A binder for this site on ornithine cyclodeaminase from Eubacterium faces a mixed surface, much of it loops, where positive charges and hydrogen-bonding groups lie beside greasy patches. Burying a polar group costs it the water around it, so each side chain has to suit its neighbours. Nothing here is measured: structures and outcomes alike are computed.

Target sequence: MVLVNETGIRRVFSMRDAIEADCEAYRMFSSDEITVPLRTQIEAAGAGGVFCFMPAYSERLGIASVKTVNIFPGNVKFGITTLPSMVMTFDGETGVPSALLDGACITSLRTGAASGAALDLFGRKEAKVGALFGTGSQAKDQLCGMLEVRRLDRVYVYSRKKENREKFAEEMKEELGRELAACGTELIPAETPEEAVRDADLIITVTSSHSPVFDGSLVKPGAAVSCIGAYRPEMREIDDALLRRASKIYCDSVDAVLEEAGDLITPLAEGTIRREDITGDIGDCLLGKLPGRETEEEIIVFDSVGIGAQDLVTAYRVLERAKSAGVGQVWSVRQAPGREEK

Starting binder, 91 residues: SSSSVDKMLKKLLKVVDEAIKNGEDFEALQDAVMDLIEDNEDDDDAQPVAFMVLDYGEKMGMEALREALQANNDDNDDLMALLAKFALQQQ

Co-folded model of the target and the binder:
């Protein structure tokens, strides 16, 4: 099997690759081609932690996976991550282990790619202005996803603390300077949410907010909005005004979003929107079963919480790329007499 | 250095103490804890703790939460065990 860390994964697997993997995952999810059982959680009471095991299987791809996302807040006293995460893959025909991959890297890439996929599908072709709300650990790959799908004149960045948005903008100019320069894209830390949102054709929200992060009445006709940050019922990033103006509201999974994301749970319970105002799963749009953008003026919202299909397909394609490039450390569980596996 | 988890737990105790002192309900506490999470959104180590504390307080009540946080002076291991056990019951 192949062991691939973050450096190895990012060497062989681009944001374009991640967007393609997510689109395939969404299509496969809507086609019932991926088995995702309930996760298993095990308390480590003596250590003050929880183990989380998330299995998935695809017969068509010939792969099974288990993603571990463990929660150990006490790890800070050891100077290690409180969220250790790995993805292990198995050959779907033989059950033989095939890869061990950095789980945090897989999650970050497929999460940025979700916005890329939605903004590519629903964004106007002539989009010129982007807005990114949130400067946390997921924000870089979100920005990469946006930049991958449109050539923008500028991208505004907003977060509540001025120091945070300014630091993020400076860091991204260093880390993504070639991409920004190649497109002629200016990255601007906005002073207010209104400055960020008013002219934006493409909008991403990736905050931990419990209340709307901008005034939806200011959203420009024709905007596409990707809402990533809300994955708990008490979390919310978008307001009633935006939801009433949206012509289409897409989800990664309507069922999951209505269980987990306050963005839609709260306004649905309050009667601001109705169940029929929610268009459906993005996978059904990618399969041609539901309409994408039909007019230049419509506003389209994508709300996601992340689904296990993304992790499986992303891990599958990372493994393909790592094998093809000869990247990663080769390791064998059991060596046949005098032989080394490829 | 002193962990971001330790700093978060101290801030959470202060928020819970103030909510109880002011006669606030759990919804007001939730808003205050969420503001604290948003102020530290780039801290992946501290956020899970804040959510676990919030879940414990919702189920067990604000007084029980304060007692758990106060009992956890310089040793967080007992508190972490309590919160982890409760997180499993969330399912």
């Amino acid at each position: 099997m192949v062991l691939v860390n973050e450096t190895g994964i990012r060497r062989v697997f681009s944001m374009r690759d991640a967007i393609e993997a997510d689109c395939e995952a969404y299509r496969m999810f809507s086609s019932d081609e991926i088995t995702v059982p309930l996760r298993t959680q095990i308390e480590a009471a003596g250590a003050g932690g929880v183990f989380c095991f998330m299995p998935a299987y695809s017969e068509r791809l010939g792969i099974a996976s288990v993603k571990t996302v463990n929660i150990f807040p006490g790890n800070v006293k050891f100077g290690i991550t409180t969220l250790p995460s790995m993805v292990m893959t198995f050959d779907g025909e033989t059950g033989v282990p095939s890869a061990l991959l950095d789980g945090a890297c897989i999650t970050s890439l497929r999460t940025g790619a979700a916005s890329g996929a939605a903004l590519d599908l629903f964004g106007r072709k002539e989009a010129k202005v982007g807005a990114l709300f949130g400067t946390g650990s997921q924000a870089k790959d979100q920005l990469c996803g946006m930049l991958e799908v449109r050539r923008l004149d500028r991208v505004y960045v907003y977060s509540r603390k001025k120091e945070n948005r300014e630091k993020f903008a400076e860091e991204m100019k260093e880390e993504l300077g070639r991409e920004l320069a190649a497109c002629g894209t200016e990255l601007i830390p906005a002073e207010t949410p209104e400055e960020a949102v008013r002219d934006a054709d493409l909008i991403i929200t990736v905050t931990s907010s419990h209340s709307p992060v901008f005034d939806g009445s200011l959203v420009k006709p024709g905007a596409a909005v990707s809402c990533i940050g809300a994955y708990r019922p008490e979390m919310r990033e978008i307001d009633d005004a935006l939801l009433r103006r949206a012509s289409k509201i897409y989800c990664d999974s309507v069922d999951a979003v209505l269980e987990e994301a306050g963005d839609l749970i709260t306004p649905l319970a309050e009667g601001t929107i109705r169940r029929e105002d929610i268009t459906g799963d993005i996978g059904d749009c990618l399969l041609g079963k539901l309409p994408g953008r039909e007019t230049e003026e419509e506003i389209i919202v994508f709300d996601s919480v992340g689904i296990g299909a993304q992790d499986l397909v992303t891990a599958y394609r990372v493994l393909e790329r790592a094998k093809s490039a000869g990247v990663g450390q080769v390791w064998s569980v059991r060596q046949a007499p005098g032989r080394e596996e490829k | 250095s002193s962990s971001s988890v330790d700093k978060m737990l101290k801030k959470l105790l202060k928020v819970v103490d103030e909510a109880i002192k002011n006669g606030e309900d759990f919804e007001a506490l939730q808003d205050a804890v969420m503001d604290l999470i948003e102020d530290n959104e780039d801290d992946d180590d501290a956020q899970p703790v804040a959510f676990m504390v919030l879940d414990y307080g919702e189920k067990m009540g604000m007084e029980a939460l304060r007692e758990a946080l106060q009992a956890n002076n310089d040793d967080n291991d007992d508190l972490m065990a309590l919160l982890a056990k409760f997180a499993l019951q969330q399912q």

Each variant is compared with the reference, the best design so far. Edited residues always belong to the binder, and the residues they touch belong to the target.

Is the variant with arginine in place of Gln91 predicted to bind more strongly? This last residue of the binder only grazes the target's Gln41.

Result: No, it appears comparable, and the reference stays. Arg91 brushes Gln41 and Tyr231, probably too lightly to matter.

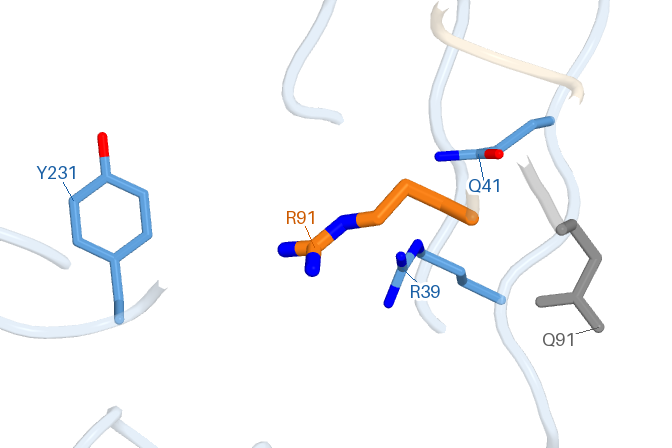
Arginine in place of Gln91 near target Arg39, Gln41 and Tyr231, with the old side chain gray, the new one orange and the target blue. In every panel, a dashed line is a polar contact in that particular model; the text goes by what most predictions agree on, which may be fewer bonds.

How would binding shift with leucine in place of Glu38, threonine in place of Asp44, leucine in place of Asp45 and tryptophan in place of Pro48? Glu38, in helix 2, forms a salt bridge with the target's Arg160 and hydrogen-bonds to His210. In helix 3, Asp44 hydrogen-bonds to Ser137, Asp45 hydrogen-bonds to Thr82, and Pro48 rests on Leu83.

Result: It would likely weaken, so the edits are dropped. The variant finds no reliable placement. Removing acids from their polar partners is a plausible cause, though no single edit can be blamed.

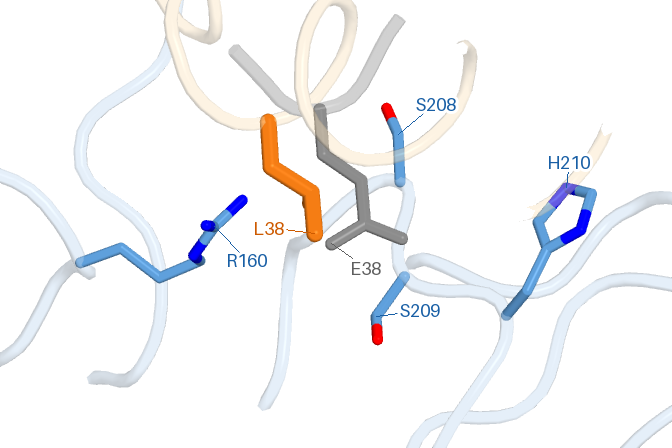
Leucine in place of Glu38, with target Arg160, Ser208, Ser209 and His210.

What is the effect of arginine in place of Gln89? This tail residue has no lasting contact with the target.

Result: Favourable: predicted binding improves, and the variant becomes the reference. Arg89 lies against the target's Arg232 despite their like charges. The binder's Ala87 backbone now hydrogen-bonds to Gln41, Gln90 meets Ile71 and Gln91 meets Tyr231, while Leu88 loses some packing. A reseated tail may explain the gain.

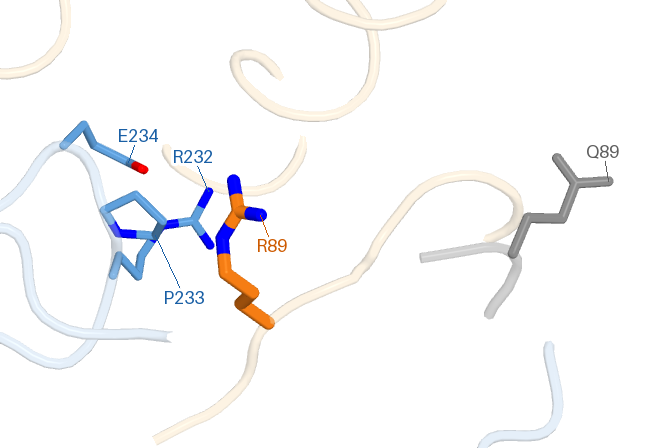
Arginine in place of Gln89, the old binder laid onto the new pose, with target Arg232, Pro233 and Glu234.

In which direction do glutamate in place of Ser2 and threonine in place of Leu88 push binding? Ser2 has no regular partner, and Leu88, in the tail, now just skims the target's Gln41.

Result: Upward, by prediction, and both are carried forward. Glu2 stays free, Thr88 skims Gln41 and Arg232, and the binder's Glu38 gains a hydrogen bond to Ser209. Threonine may suit these polar surroundings better, but the contacts explain little.

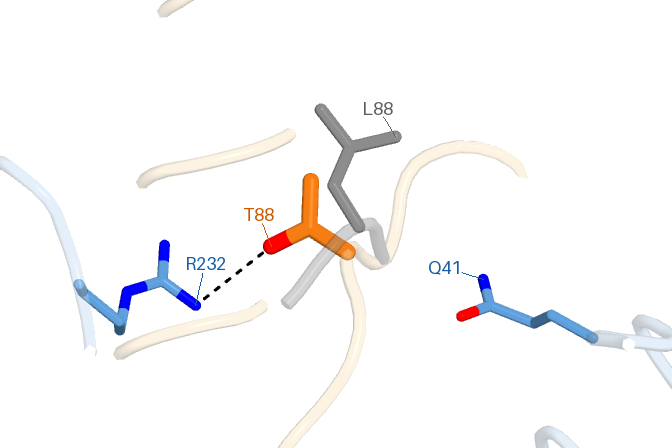
Threonine in place of Leu88, with target Gln41 and Arg232.

Would alanine in place of Asp35 be worth keeping? The aspartate, in helix 2, hydrogen-bonds to the target's His210.

Result: No, predicted binding declines. Ala35 hardly reaches Arg160 or His210. A methyl group offers neither a hydrogen bond nor a negative charge, which this basic patch seems to reward.

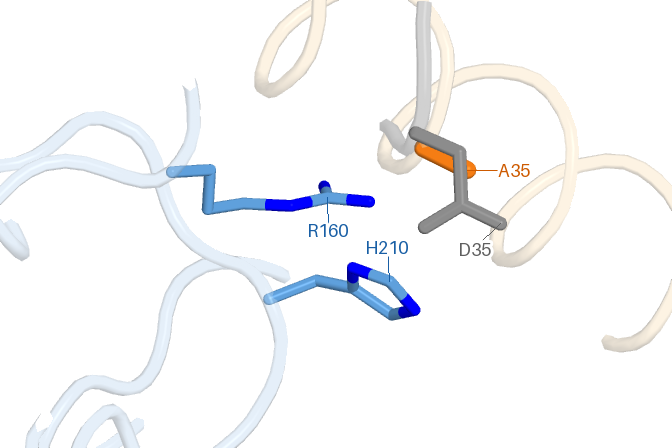
Alanine in place of Asp35, with target Arg160 and His210.

What follows for target engagement from glutamine in place of Met34 and histidine in place of Arg89? Met34, in helix 2, leans on the target's His210, while Arg89 now touches Cys52, close to Arg39.

Result: Probably much weaker engagement, and neither edit stays. The binder's position becomes uncertain. Glutamine may cover the histidine ring less well than methionine, or the tail may need arginine's reach.

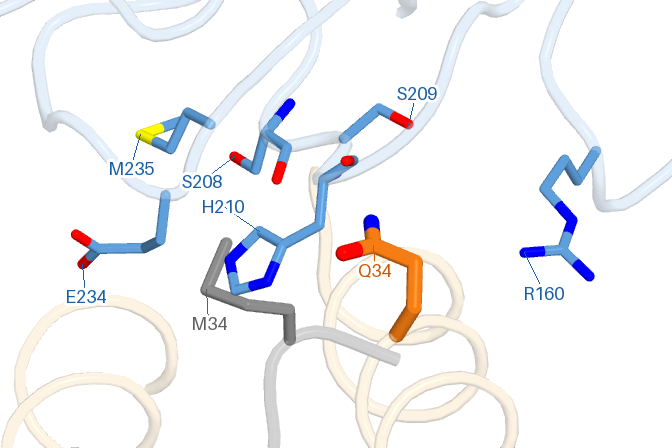
Glutamine in place of Met34, with target residues including Arg160, His210 and Met235.

Is the variant with alanine in place of Asp39 and asparagine in place of Gln91 predicted to bind more strongly? Asp39, in helix 2, pairs with the target's Arg160, and its backbone hydrogen-bonds to Lys161. Gln91 rests on Tyr231.

Result: No, it appears to bind far more weakly and is set aside. No dependable pose emerges. Alanine cannot make the salt bridge and asparagine may fall short of the tyrosine; either could matter.

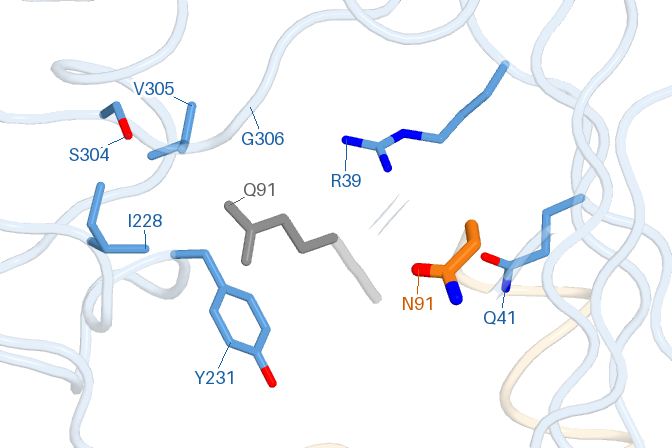
Asparagine in place of Gln91, the variant laid onto the earlier design's pose, with target residues including Gln41, Tyr231 and Val305.

How would binding shift with valine in place of Asp45, glutamine in place of Phe51, aspartate in place of Thr88 and methionine in place of Gln91? Asp45 touches the target's Val76 and hydrogen-bonds to Thr82, and Phe51, in helix 3, covers Arg232 and Met235. Thr88 is only lightly engaged, and Gln91 meets Tyr231.

Result: It would likely weaken greatly, so the reference stands. The variant cannot be placed with confidence. Losing both a hydrogen bond and an aromatic face could account for this, though the edits cannot be separated.

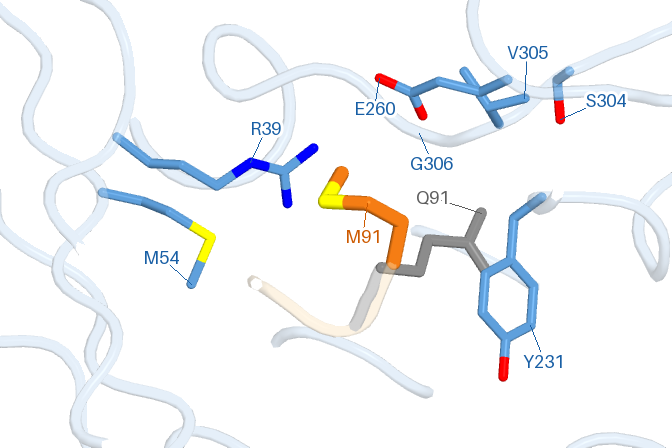
Methionine in place of Gln91, the variant laid onto the earlier design's pose, with target residues including Arg39, Tyr231 and Val305.

What is the effect of valine in place of Ala84? The alanine, in helix 5, sits against the target's Gly48 and Gly49.

Result: Neutral: predicted binding is about the same, and the edit is not adopted. Val84 meets the same glycines, and the binder's Met52 picks up Ile71. There seems to be room for the extra bulk but little reward.

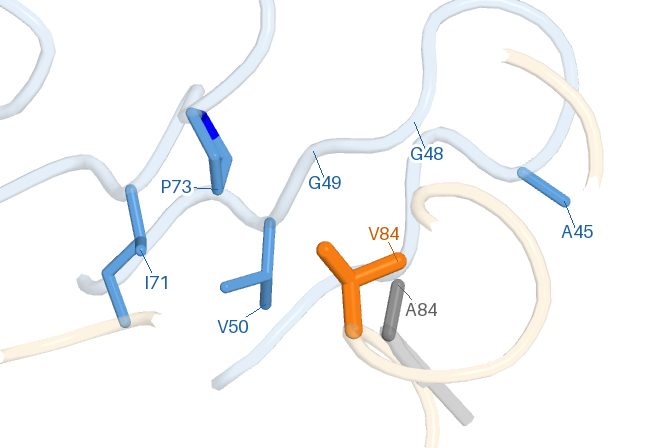
Valine in place of Ala84, with target residues including Gly48, Gly49 and Val50.

In which direction do asparagine in place of Asp42 and leucine in place of Pro48 push binding? Asp42, in the loop before helix 3, grazes the target's Asn164, and Pro48 touches Leu83.

Result: Upward in the prediction, making this the reference. Asn42 hydrogen-bonds to Thr135 and the backbone of Gly136, while Leu48 spreads across Ile71, Pro73 and Leu83. An amide can donate hydrogen bonds that a carboxylate cannot, and leucine suits a greasy patch, so both may contribute.

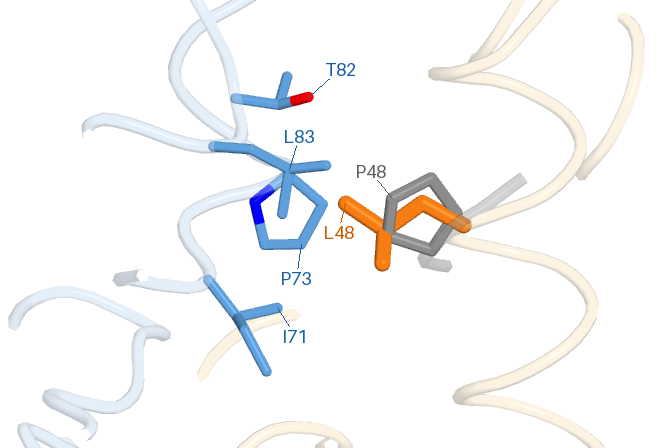
Leucine in place of Pro48, with target Ile71, Pro73, Thr82 and Leu83.

Would glutamate in place of Asp44 and tyrosine in place of Asp45 be worth keeping? These aspartates hydrogen-bond to the target's Ser137 and Thr82, respectively.

Result: No, predicted binding declines steeply, and the binder has no convincing pose. Both replacements are longer, which suggests that the start of helix 3 has little room to spare.

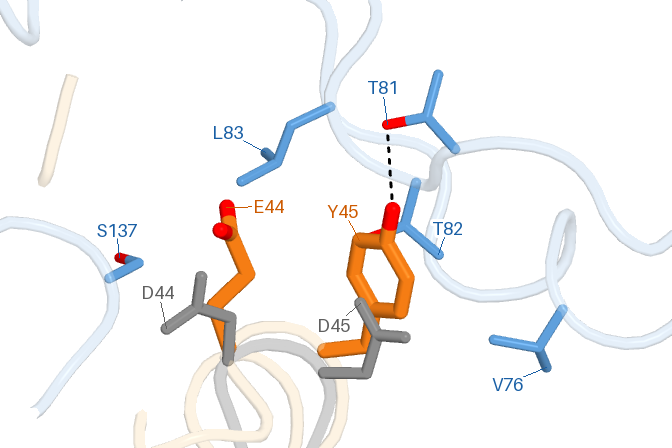
Glutamate in place of Asp44 and tyrosine in place of Asp45, with target residues including Val76, Thr82 and Ser137.

What follows for engagement from isoleucine in place of Asp45 and valine in place of Gln91? Asp45 hydrogen-bonds to the target's Thr82, and Gln91 lies on Tyr231.

Result: Probably much weaker engagement, so both are discarded. Ile45 touches Pro73 and Thr82 without the hydrogen bond, and Val91 loses its hold. The binder's Leu48 and Met52 also give up some packing. Greasy contact at position 45 may be a poor substitute for a polar bond, though Val91 could be responsible too.

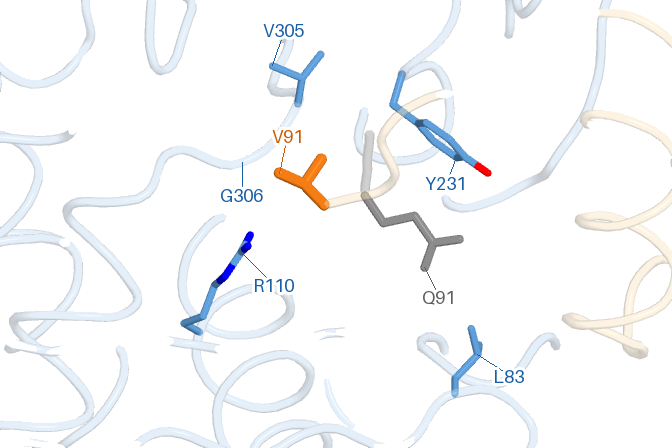
Valine in place of Gln91, with target residues including Tyr231, Val305 and Gly306.

Is the variant with proline in place of Asp39 and methionine in place of Leu48 predicted to bind more strongly? Asp39 engages the target's Arg160 and Lys161, while Leu48 covers Ile71, Pro73 and Leu83.

Result: No, it appears to bind far more weakly, leaving the reference unchanged. Met48 keeps leucine's partners and adds Thr82. Pro39 retains the backbone bond to Lys161 but loses the salt bridge and may strain helix 2, making it the likelier, though unproven, cause.

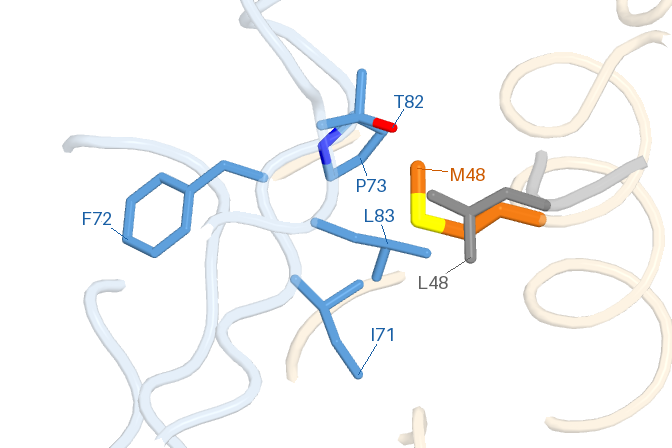
Methionine in place of Leu48, with target Ile71, Phe72, Pro73, Thr82 and Leu83.

How would binding shift with glutamate in place of Met52 and glutamine in place of Asp77? Met52, in helix 3, nestles against the target's Ile71 and Pro73. Asp77, in helix 5, forms a salt bridge with the target's Lys77.

Result: It would likely weaken sharply, and neither is kept. Glu52 scarcely meets the greasy patch, and Gln77 has no lasting partner. A charge beside nonpolar residues and a lost ion pair could each be costly.

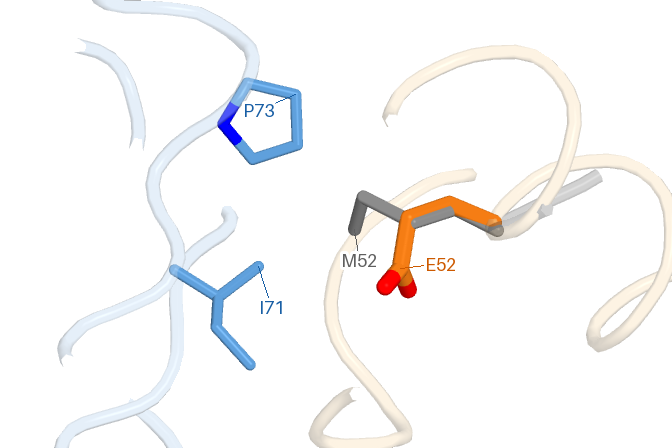
Glutamate in place of Met52, with target Ile71 and Pro73.

What is the effect of glutamate in place of Asp35, lysine in place of Glu58, valine in place of Ala84 and arginine in place of Gln91? Asp35 now only brushes the target's Arg160 and His210, and Glu58, in helix 3, has no steady partner. Ala84 meets Gly48 and Gly49, and Gln91 meets Tyr231.

Result: Favourable: predicted binding improves, and all four enter the reference. Glu35 forms a salt bridge with Arg160 and rests on His210, Lys58 stays free, and Val84 and Arg91 keep the old partners. Those last two made little difference alone in earlier designs, so glutamate's longer reach is an appealing explanation, but no variant isolates it.

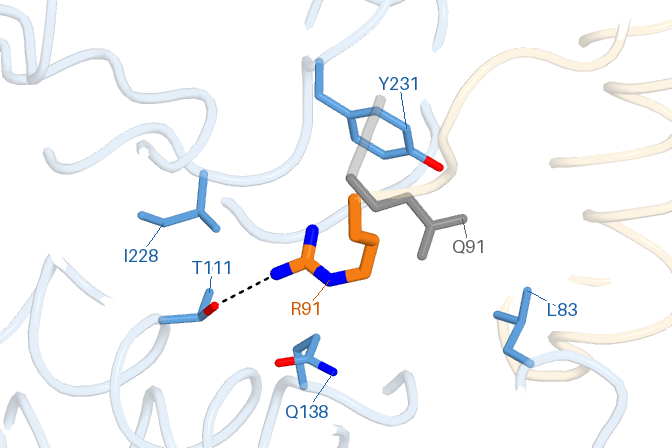
Arginine in place of Gln91, with target residues including Leu83, Ile228 and Tyr231.

In which direction do glutamate in place of Met60 and glutamate in place of Ala71 push binding? Neither position, in helices 3 and 4 respectively, is in regular contact with the target.

Result: Downward, as predicted, and the edits are left out. Neither glutamate finds a partner, and the small contact changes elsewhere do not explain the loss. Added negative charge might unsettle the binder's own fold.

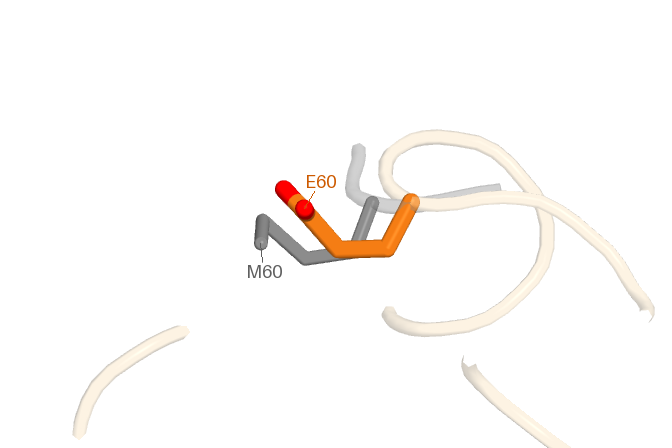
Glutamate in place of Met60, with no target residue close enough to be drawn.

The best design overall carries Glu2, Glu35, Asn42, Leu48, Lys58, Val84, Thr88, Arg89 and Arg91. It is predicted to bind far better than the start, with a confidently modelled interface.

Final binder: SESSVDKMLKKLLKVVDEAIKNGEDFEALQDAVMELIEDNENDDDAQLVAFMVLDYGKKMGMEALREALQANNDDNDDLMALLVKFATRQR

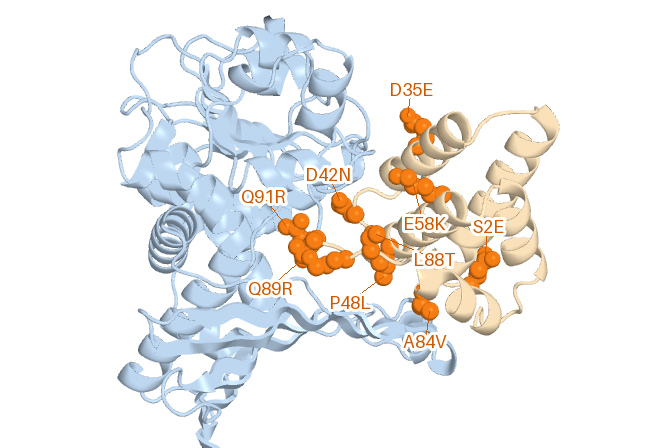
The whole final complex, target pale blue and binder pale orange, with side chains that differ from the start as orange spheres.

What does this target want from a binder? The predictions favour acids at binder positions 35, 38 and 39 around the target's Arg160, with Met34 against His210. They favour compact polar groups next along the chain: Asn42 for Thr135 and Gly136, Asp44 for Ser137, and Asp45 for Thr82. Nonpolar Leu48 and Met52 suit the patch around Ile71 and Pro73, Phe51 covers Arg232 and Met235, and the binder's Asp77 pairs with the target's Lys77. In the tail, arginine is favoured at 89, while 91 accepts glutamine or arginine against Tyr231.

The predictions discourage removing the acids that face Arg160, putting greasy or bulky residues at 45, charging position 52 or shortening residue 91. Most of these warnings rest on combined edits, so they are firmer as a pattern than for any single position.